# Substitutions in a nanobody against a Sulfobacillus GntR protein

The target is the regulatory protein GntR HTH from Sulfobacillus, and the sequence used may be just one domain of it.

Target sequence: MDSPMATRIDLMVQRYREAIVTKRLKPGDTLDVAEEARRLNAPIARVRQAFRILANLGLVSLEPGGQVVVQPNTLQSLQSLEFDLTRRRA

Starting nanobody: QVQLVESGGSLVQPGGSLRLSCAASGRTSSTYAMGWFRQAPGKEREFVAAIRLSSGSTNYADSAKGRFTLSRDNTKNTVYLQMNSLKPDDTAVYYCAASFFGVVSSSEEFYGYWGQGTQVTVSS

Here is the predicted structure of the unmutated complex.
Amino acid sequence: MDSPMATRIDLMVQRYREAIVTKRLKPGDTLDVAEEARRLNAPIARVRQAFRILANLGLVSLEPGGQVVVQPNTLQSLQSLEFDLTRRRA
Amino acid sequence: QVQLVESGGSLVQPGGSLRLSCAASGRTSSTYAMGWFRQAPGKEREFVAAIRLSSGSTNYADSAKGRFTLSRDNTKNTVYLQMNSLKPDDTAVYYCAASFFGVVSSSEEFYGYWGQGTQVTVSS
């Protein structure tokens, strides 16, 4: 029971993450948890948990009423800045 | 399975206003968002604005912010694009689009239904 449920959440997270990283979902795009659950024919709790995971990764922000907002590529920008700074220290 | 019919495109002078309408018919119960894209001659089609039908929440392209207002009337399955302070750069065919994804996006790939387009020309 728990294993198939965890696998489905992992696949949802991977699909949304991939869409964000490949810029199919762009910063400022919004998703609605209930509407996505209906589209995917999936329990709303499972979809909500997938978006919580994405929020913890900094890829989306969770808003009141089940709205989810795709975030700017801040982690990649910070990683690029850190890479640039370490390269310049030498 | 969903048909979109645009209306309201016209010739207007710079600084003028125009209201576009898009009526949806057919199996509209699975349509979560509607929006407008436009294509000027020799250019790629670009996002203008989109609205989440359930909440009325909107997303606007930078070129539209402050000048265009997108609204909806769910009783008529219709969205309206009020365009004010029109400029020659706004000249384009305006396409209505609808999405069955729970996503309101500036990306065309999330819109599965498209109208035939309505011409807006801004010229003196």

The site ran from a target loop carrying R24 and L25, along the strand from G28 to D32, to a helix presenting E35, E36 and R39. The nanobody's CDR3 loop paired its backbone with that strand and reached both flanking elements. CDR2 met the strand and helix, while CDR1 touched the helix.

Numbering is sequential along each chain rather than by an antibody scheme, and every substitution is in the binder. Structures and outcomes alike were computed rather than measured, with each effect derived by comparing predicted interfaces. Each trial was built on, and compared with, the best design so far, called the working design.

## Trial 1: Y32R

Predicted binding under Y32R was severely impaired. The binder's Y32, in CDR1, had packed against target E35, but with arginine the complex had no reliable pose. Although arginine could pair with that glutamate, the nearby target R38 and R39 may have repelled it.

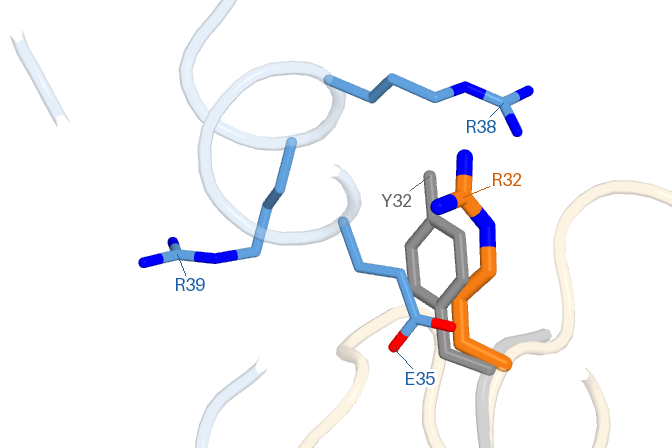
Y32R laid onto the earlier pose near target E35, R38 and R39, with the old side chain gray, the new one orange and target residues blue. Only one of the repeated predictions is pictured each time, with dashes for its possible hydrogen bonds; some don't hold up in repeat predictions, and the text doesn't count them.

## Trial 2: F100L, F101N and E109D

With F100L, F101N and E109D in CDR3, the binder was predicted to underperform the working design. Binder N101 still lay against target R39, but L100 lost a marginal contact there, and the shorter D109 lost the salt bridge and packing with target R24. Binder G102 also lost its backbone hydrogen bonds to target D32 and E36. CDR2 gained contacts, apparently too little to compensate.

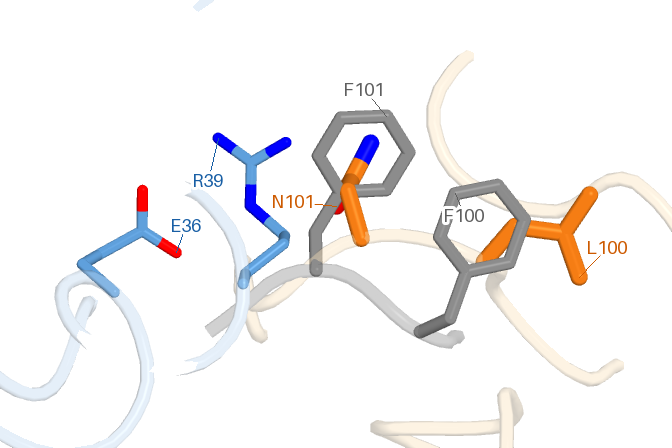
F101N and F100L near target E36 and R39.

## Trial 3: R52F

The predicted effect of R52F on binding was strongly positive. In CDR2, arginine had hydrogen-bonded to target T30, packed on D32 and formed a salt bridge with E35. Phenylalanine instead packed across target T30, L31, D32, E35 and Q67. CDR1 gained contacts with target R38, while binder S106 and S107 lost hydrogen bonds.

Even polar residues offer nonpolar carbons, and covering them with a rigid ring may have been worth more than an exposed salt bridge. R52F was carried forward.

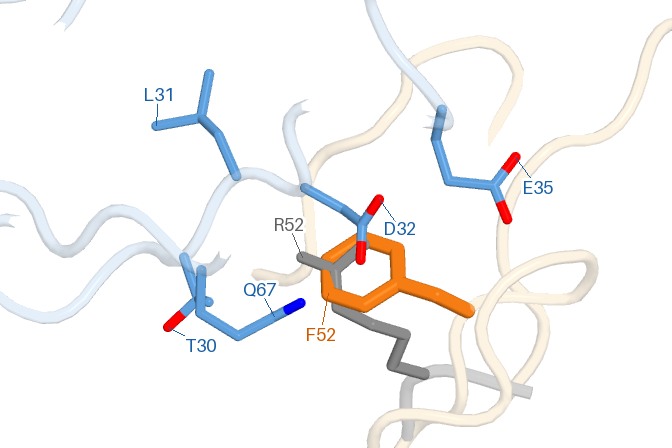
R52F beside target T30, L31, D32, E35 and Q67.

## Trial 4: S54D, F101Y and G102H

The expected effect of S54D, F101Y and G102H on affinity was highly detrimental, and no dependable pose emerged. Binder S54 had hydrogen-bonded to target E35 and R38, binder F101 had packed on target R39, and the backbone of binder G102 had bonded to target D32 and E36. Charge repulsion or added bulk could have interfered, but the substitutions could not be separated.

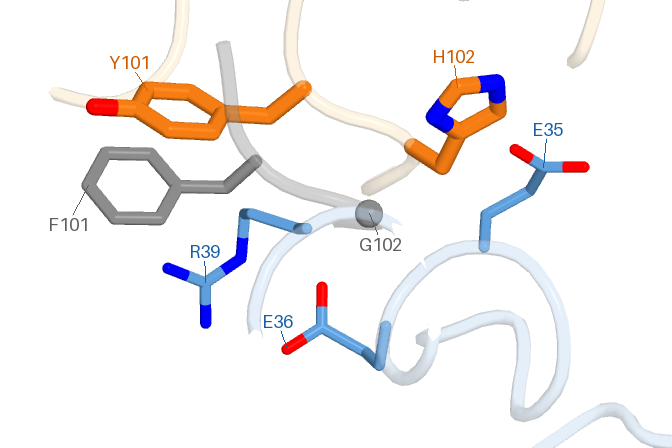
G102H and F101Y near target E35, E36 and R39.

## Trial 5: G102E

Predicted engagement of the target by the G102E variant waned sharply, leaving no credible pose. Glycine's hydrogen bonds to target D32 and E36 required the CDR3 backbone to approach closely. Glutamate brought both bulk and negative charge toward this acidic patch, and either could have been responsible.

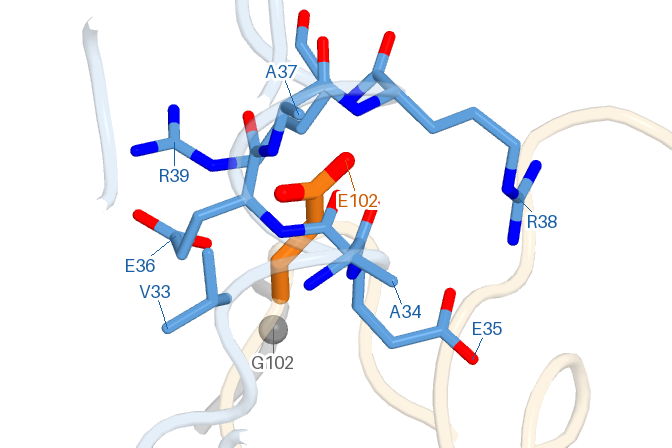
G102E laid onto the earlier pose beside target V33 through R39.

## Trial 6: S57D

The S57D variant was predicted to bind far worse than the working design. Binder S57, in CDR2, had packed against target Q67 and hydrogen-bonded to it. Aspartate yielded no settled pose, plausibly because target D32 and E63 made the neighborhood unfavorable for another carboxylate.

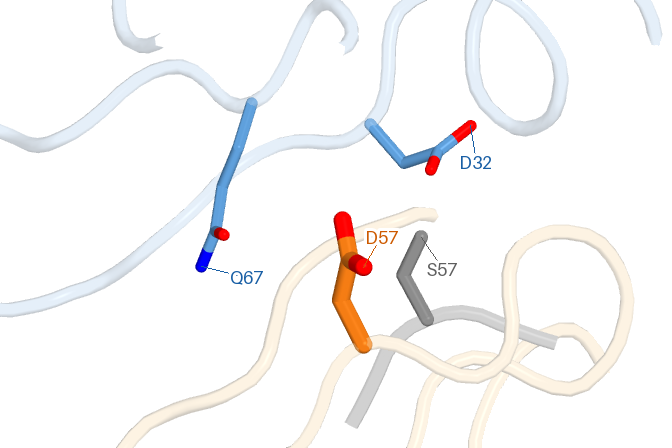
S57D near target D32 and Q67.

## Trial 7: Y32P, S57R and F100R

Predicted binding under Y32P, S57R and F100R was improved. Binder R57 gave up target Q67, packed on T30 and reached E63 with a salt bridge. Binder P32 kept tyrosine's packing on target E35 but not on R38 or R39, while binder R100, like the phenylalanine before it, only grazed target R39.

Elsewhere, some contacts with the helix disappeared, but binder N59, S106 and S107 gained hydrogen bonds to target G28, D29 and R24, respectively. The salt bridge was an attractive explanation, though no substitution was isolated. All three were carried forward.

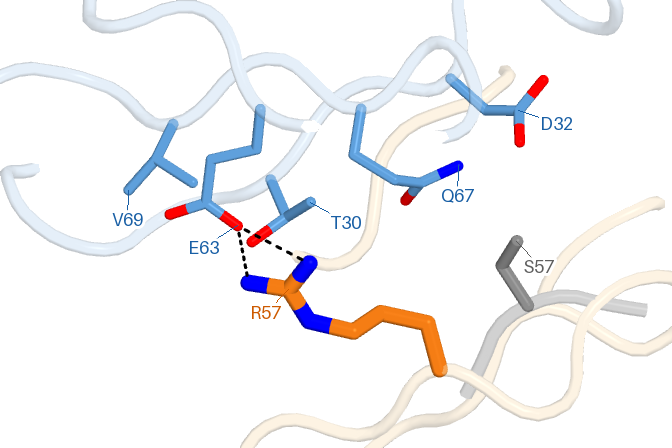
S57R among target T30, D32, E63, Q67 and V69.

## Trial 8: F52W

With F52W in place, the binder was predicted to fall far short of the working design. Phenylalanine had packed on target T30, L31 and D32. Tryptophan packed on target L31, D32 and E35 and hydrogen-bonded to T30 and Q67. However, binder R57 lost its salt bridge, and binder N59 and S107 lost hydrogen bonds to target T30 and R24. The larger ring probably made its contacts at its neighbors' expense.

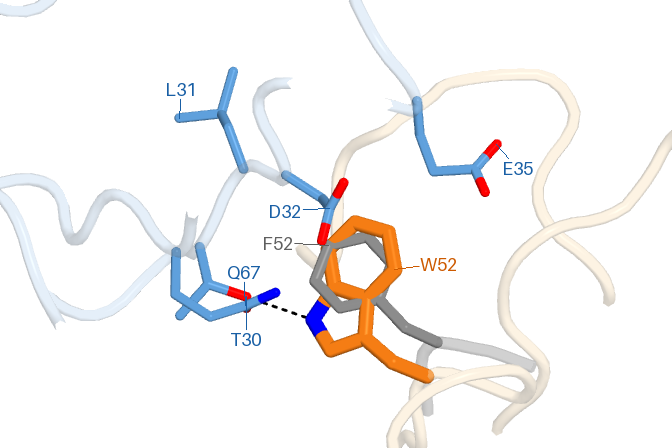
F52W beside target T30, L31, D32, E35 and Q67.

## Trial 9: F52P, V103L and V104M

The computed effect of F52P, V103L and V104M on binding was strongly negative, with no trustworthy pose. All three binder positions had met the target strand: F52 lay across it, V103 packed on L31, and V104 paired with the T30 backbone. Proline removed the aromatic face, and both replacements for valine favor extended backbones less, so several causes were possible.

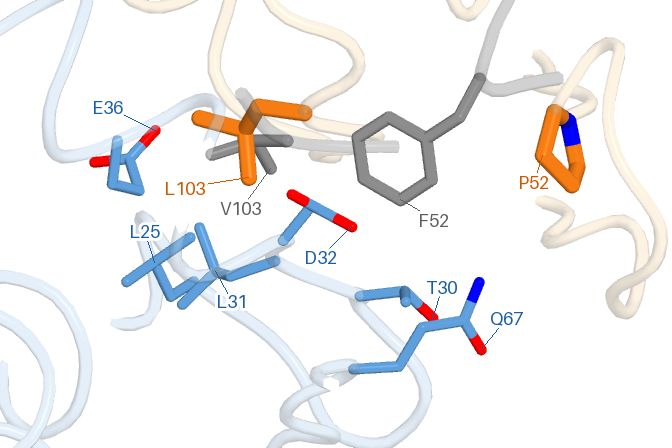
V103L and F52P near target L25, T30, L31, D32, E36 and Q67.

## Trial 10: G102A

For G102A, the expected effect on affinity was severely detrimental. The pose in which glycine bonded to target D32 and E36 was no longer reliably predicted. Alanine adds only an uncharged methyl group, which suggested that the position either had no spare room or needed a backbone conformation favored by glycine.

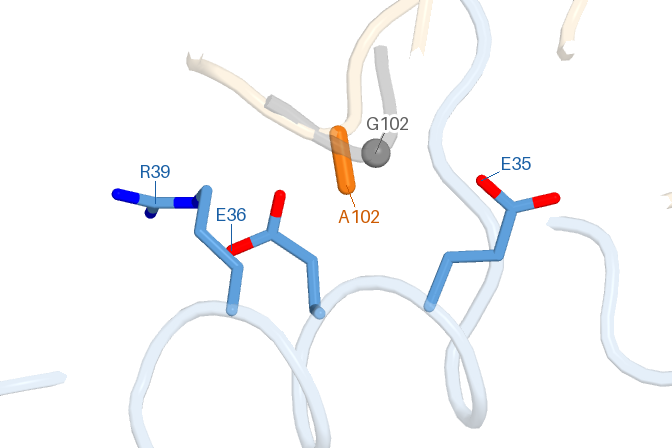
G102A near target E35, E36 and R39.

## Trial 11: G102T

Modelled engagement by the G102T variant fell steeply, again without a dependable pose. Threonine's hydroxyl could in principle bond to target D32 or E36, glycine's former partners, but its branched side chain probably obstructed the backbone's approach.

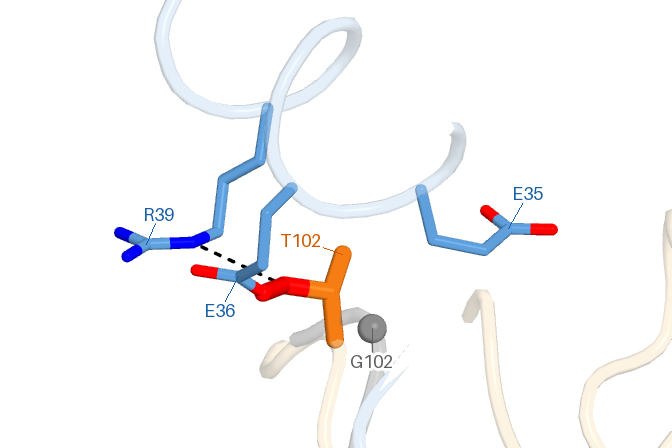
G102T near target E35, E36 and R39.

## Trial 12: F52Y

The F52Y variant was judged worse in predicted binding. Tyrosine kept the packing on target T30 and D32, lost it on L31, and added hydrogen bonds to T30 and the L31 backbone. As with tryptophan, binder N59 and S107 lost their bonds to target T30 and R24. Accommodating a polar group on the ring seemed to disturb the surrounding fit.

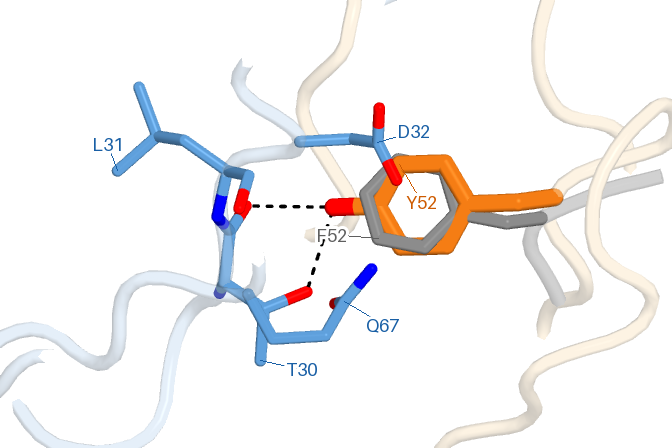
F52Y beside target T30, L31, D32 and Q67.

## Trial 13: N59T, G102L and E109L

Under N59T, G102L and E109L, predicted binding was greatly impaired, and no reliable pose remained. Binder N59 had hydrogen-bonded to target G28 and T30, and binder E109 had formed a salt bridge with target R24, which leucine cannot do. Given the earlier results at binder position 102, G102L alone might have explained the loss.

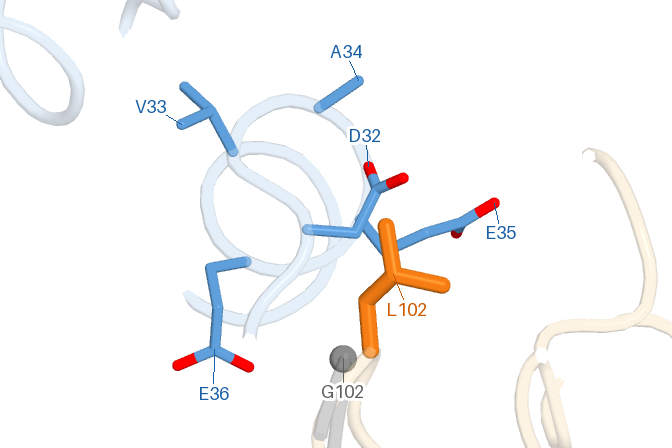
G102L laid onto the earlier pose beside target D32 through E36.

## Trial 14: G102D

With G102D in place, the binder was expected to perform far below the working design, and its pose was unresolved. Aspartate tolerates some of glycine's unusual backbone angles, but it still put a side chain, and a negative one, where glycine had bonded to target D32 and E36.

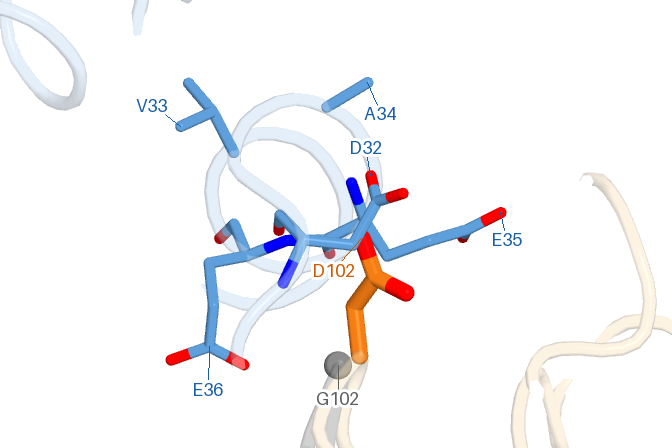
G102D laid onto the earlier pose beside target D32 through E36.

## Trial 15: F52R, R57S and R100F

The modelled effect of F52R, R57S and R100F on binding was strongly negative, with no convincing pose. These reversions removed the ring over the target strand and the arginine that had paired with target E63, and changed a residue that only brushed target R39. What remained was the starting nanobody plus Y32P, suggesting that the proline was no asset by itself.

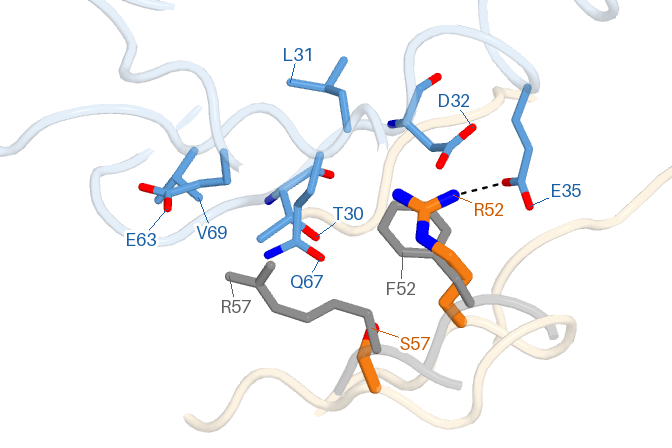
F52R and R57S near target T30, L31, D32, E35, E63, Q67 and V69.

## Trial 16: S107T

S107T was expected to have essentially no effect on affinity. Threonine kept serine's hydrogen bond to the target R24 backbone, and added packing on R24 and a hydrogen bond to target K26. These extra contacts brought no clear gain, so the working design kept serine.

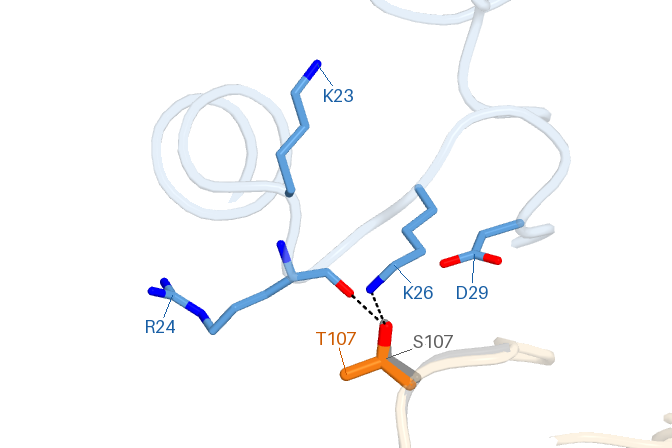
S107T near target K23, R24, K26 and D29.

## Trial 17: F101W, G102N and S106D

Predicted engagement by the F101W, G102N and S106D variant waned greatly, and the binder adopted a different pose. Binder W101 left target R39 for a patch including V13, I53 and L57. Binder N102 left target D32 and E36 for S80 through F83, and binder D106, no longer bonded to target D29, only skimmed L85 through R87. These contacts reflected relocation rather than a better fit at the original site.

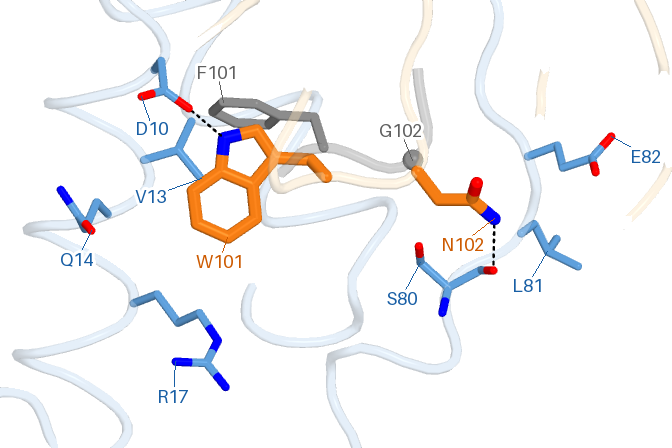
G102N and F101W, with the old binder laid onto the new pose, near target D10, V13, Q14, R17, S80, L81 and E82.

## Trial 18: E109D

The E109D variant was judged about equivalent in predicted binding. Aspartate still packed on target R24 but lost the salt bridge, and binder S107 lost its hydrogen bond to that residue. These peripheral bonds therefore seemed dispensable, and E109D alone was unlikely to explain trial 2, although the background differed. Glutamate was retained.

## Overall result: the design from trial 7

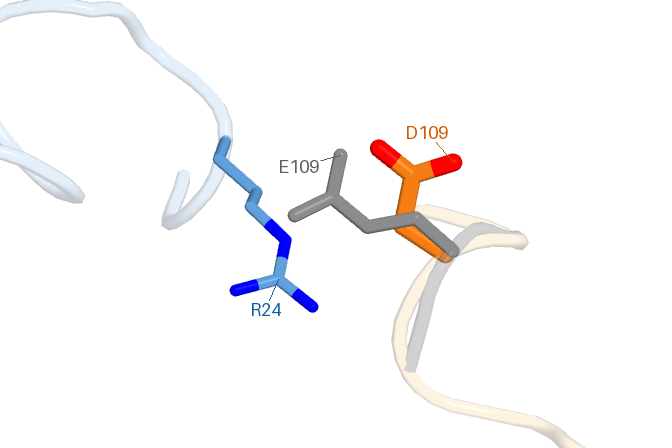
E109D beside target R24.

The best design overall carried Y32P, R52F, S57R and F100R. It had a confidently modelled interface and was predicted to bind far better than the starting nanobody.

Final sequence: QVQLVESGGSLVQPGGSLRLSCAASGRTSSTPAMGWFRQAPGKEREFVAAIFLSSGRTNYADSAKGRFTLSRDNTKNTVYLQMNSLKPDDTAVYYCAASRFGVVSSSEEFYGYWGQGTQVTVSS

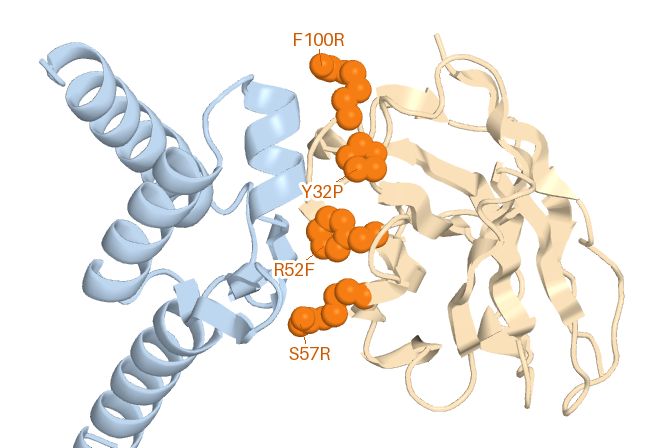
The final complex, with the target pale blue, the binder pale orange and the side chains that differ from the start as orange spheres.

## What this target wants from a binder

The predictions favor a CDR3 backbone lying close against the target strand, with binder G102 bonded to target D32 and E36, and binder V104 to target T30. Glycine at 102 was the firmest preference: every replacement, even alanine, came with a large predicted loss.

In CDR2, they favor phenylalanine at 52, covering target T30, L31 and D32. Arginine, tyrosine and tryptophan all fared worse despite offering hydrogen bonds. At binder position 57, they disfavor aspartate and support an arginine reaching target E63, though that benefit was seen only in combination.

The final model also used binder F101, V103 and F110 for packing, and S54, N59, S105 and S106 for hydrogen bonds, but none was tested alone. Near target R24, the binder tolerated serine or threonine at 107 and either acidic residue at 109. The predictions argue against arginine at binder position 32, at least in the starting background, and against extra bulk over the target strand, even when it adds contacts.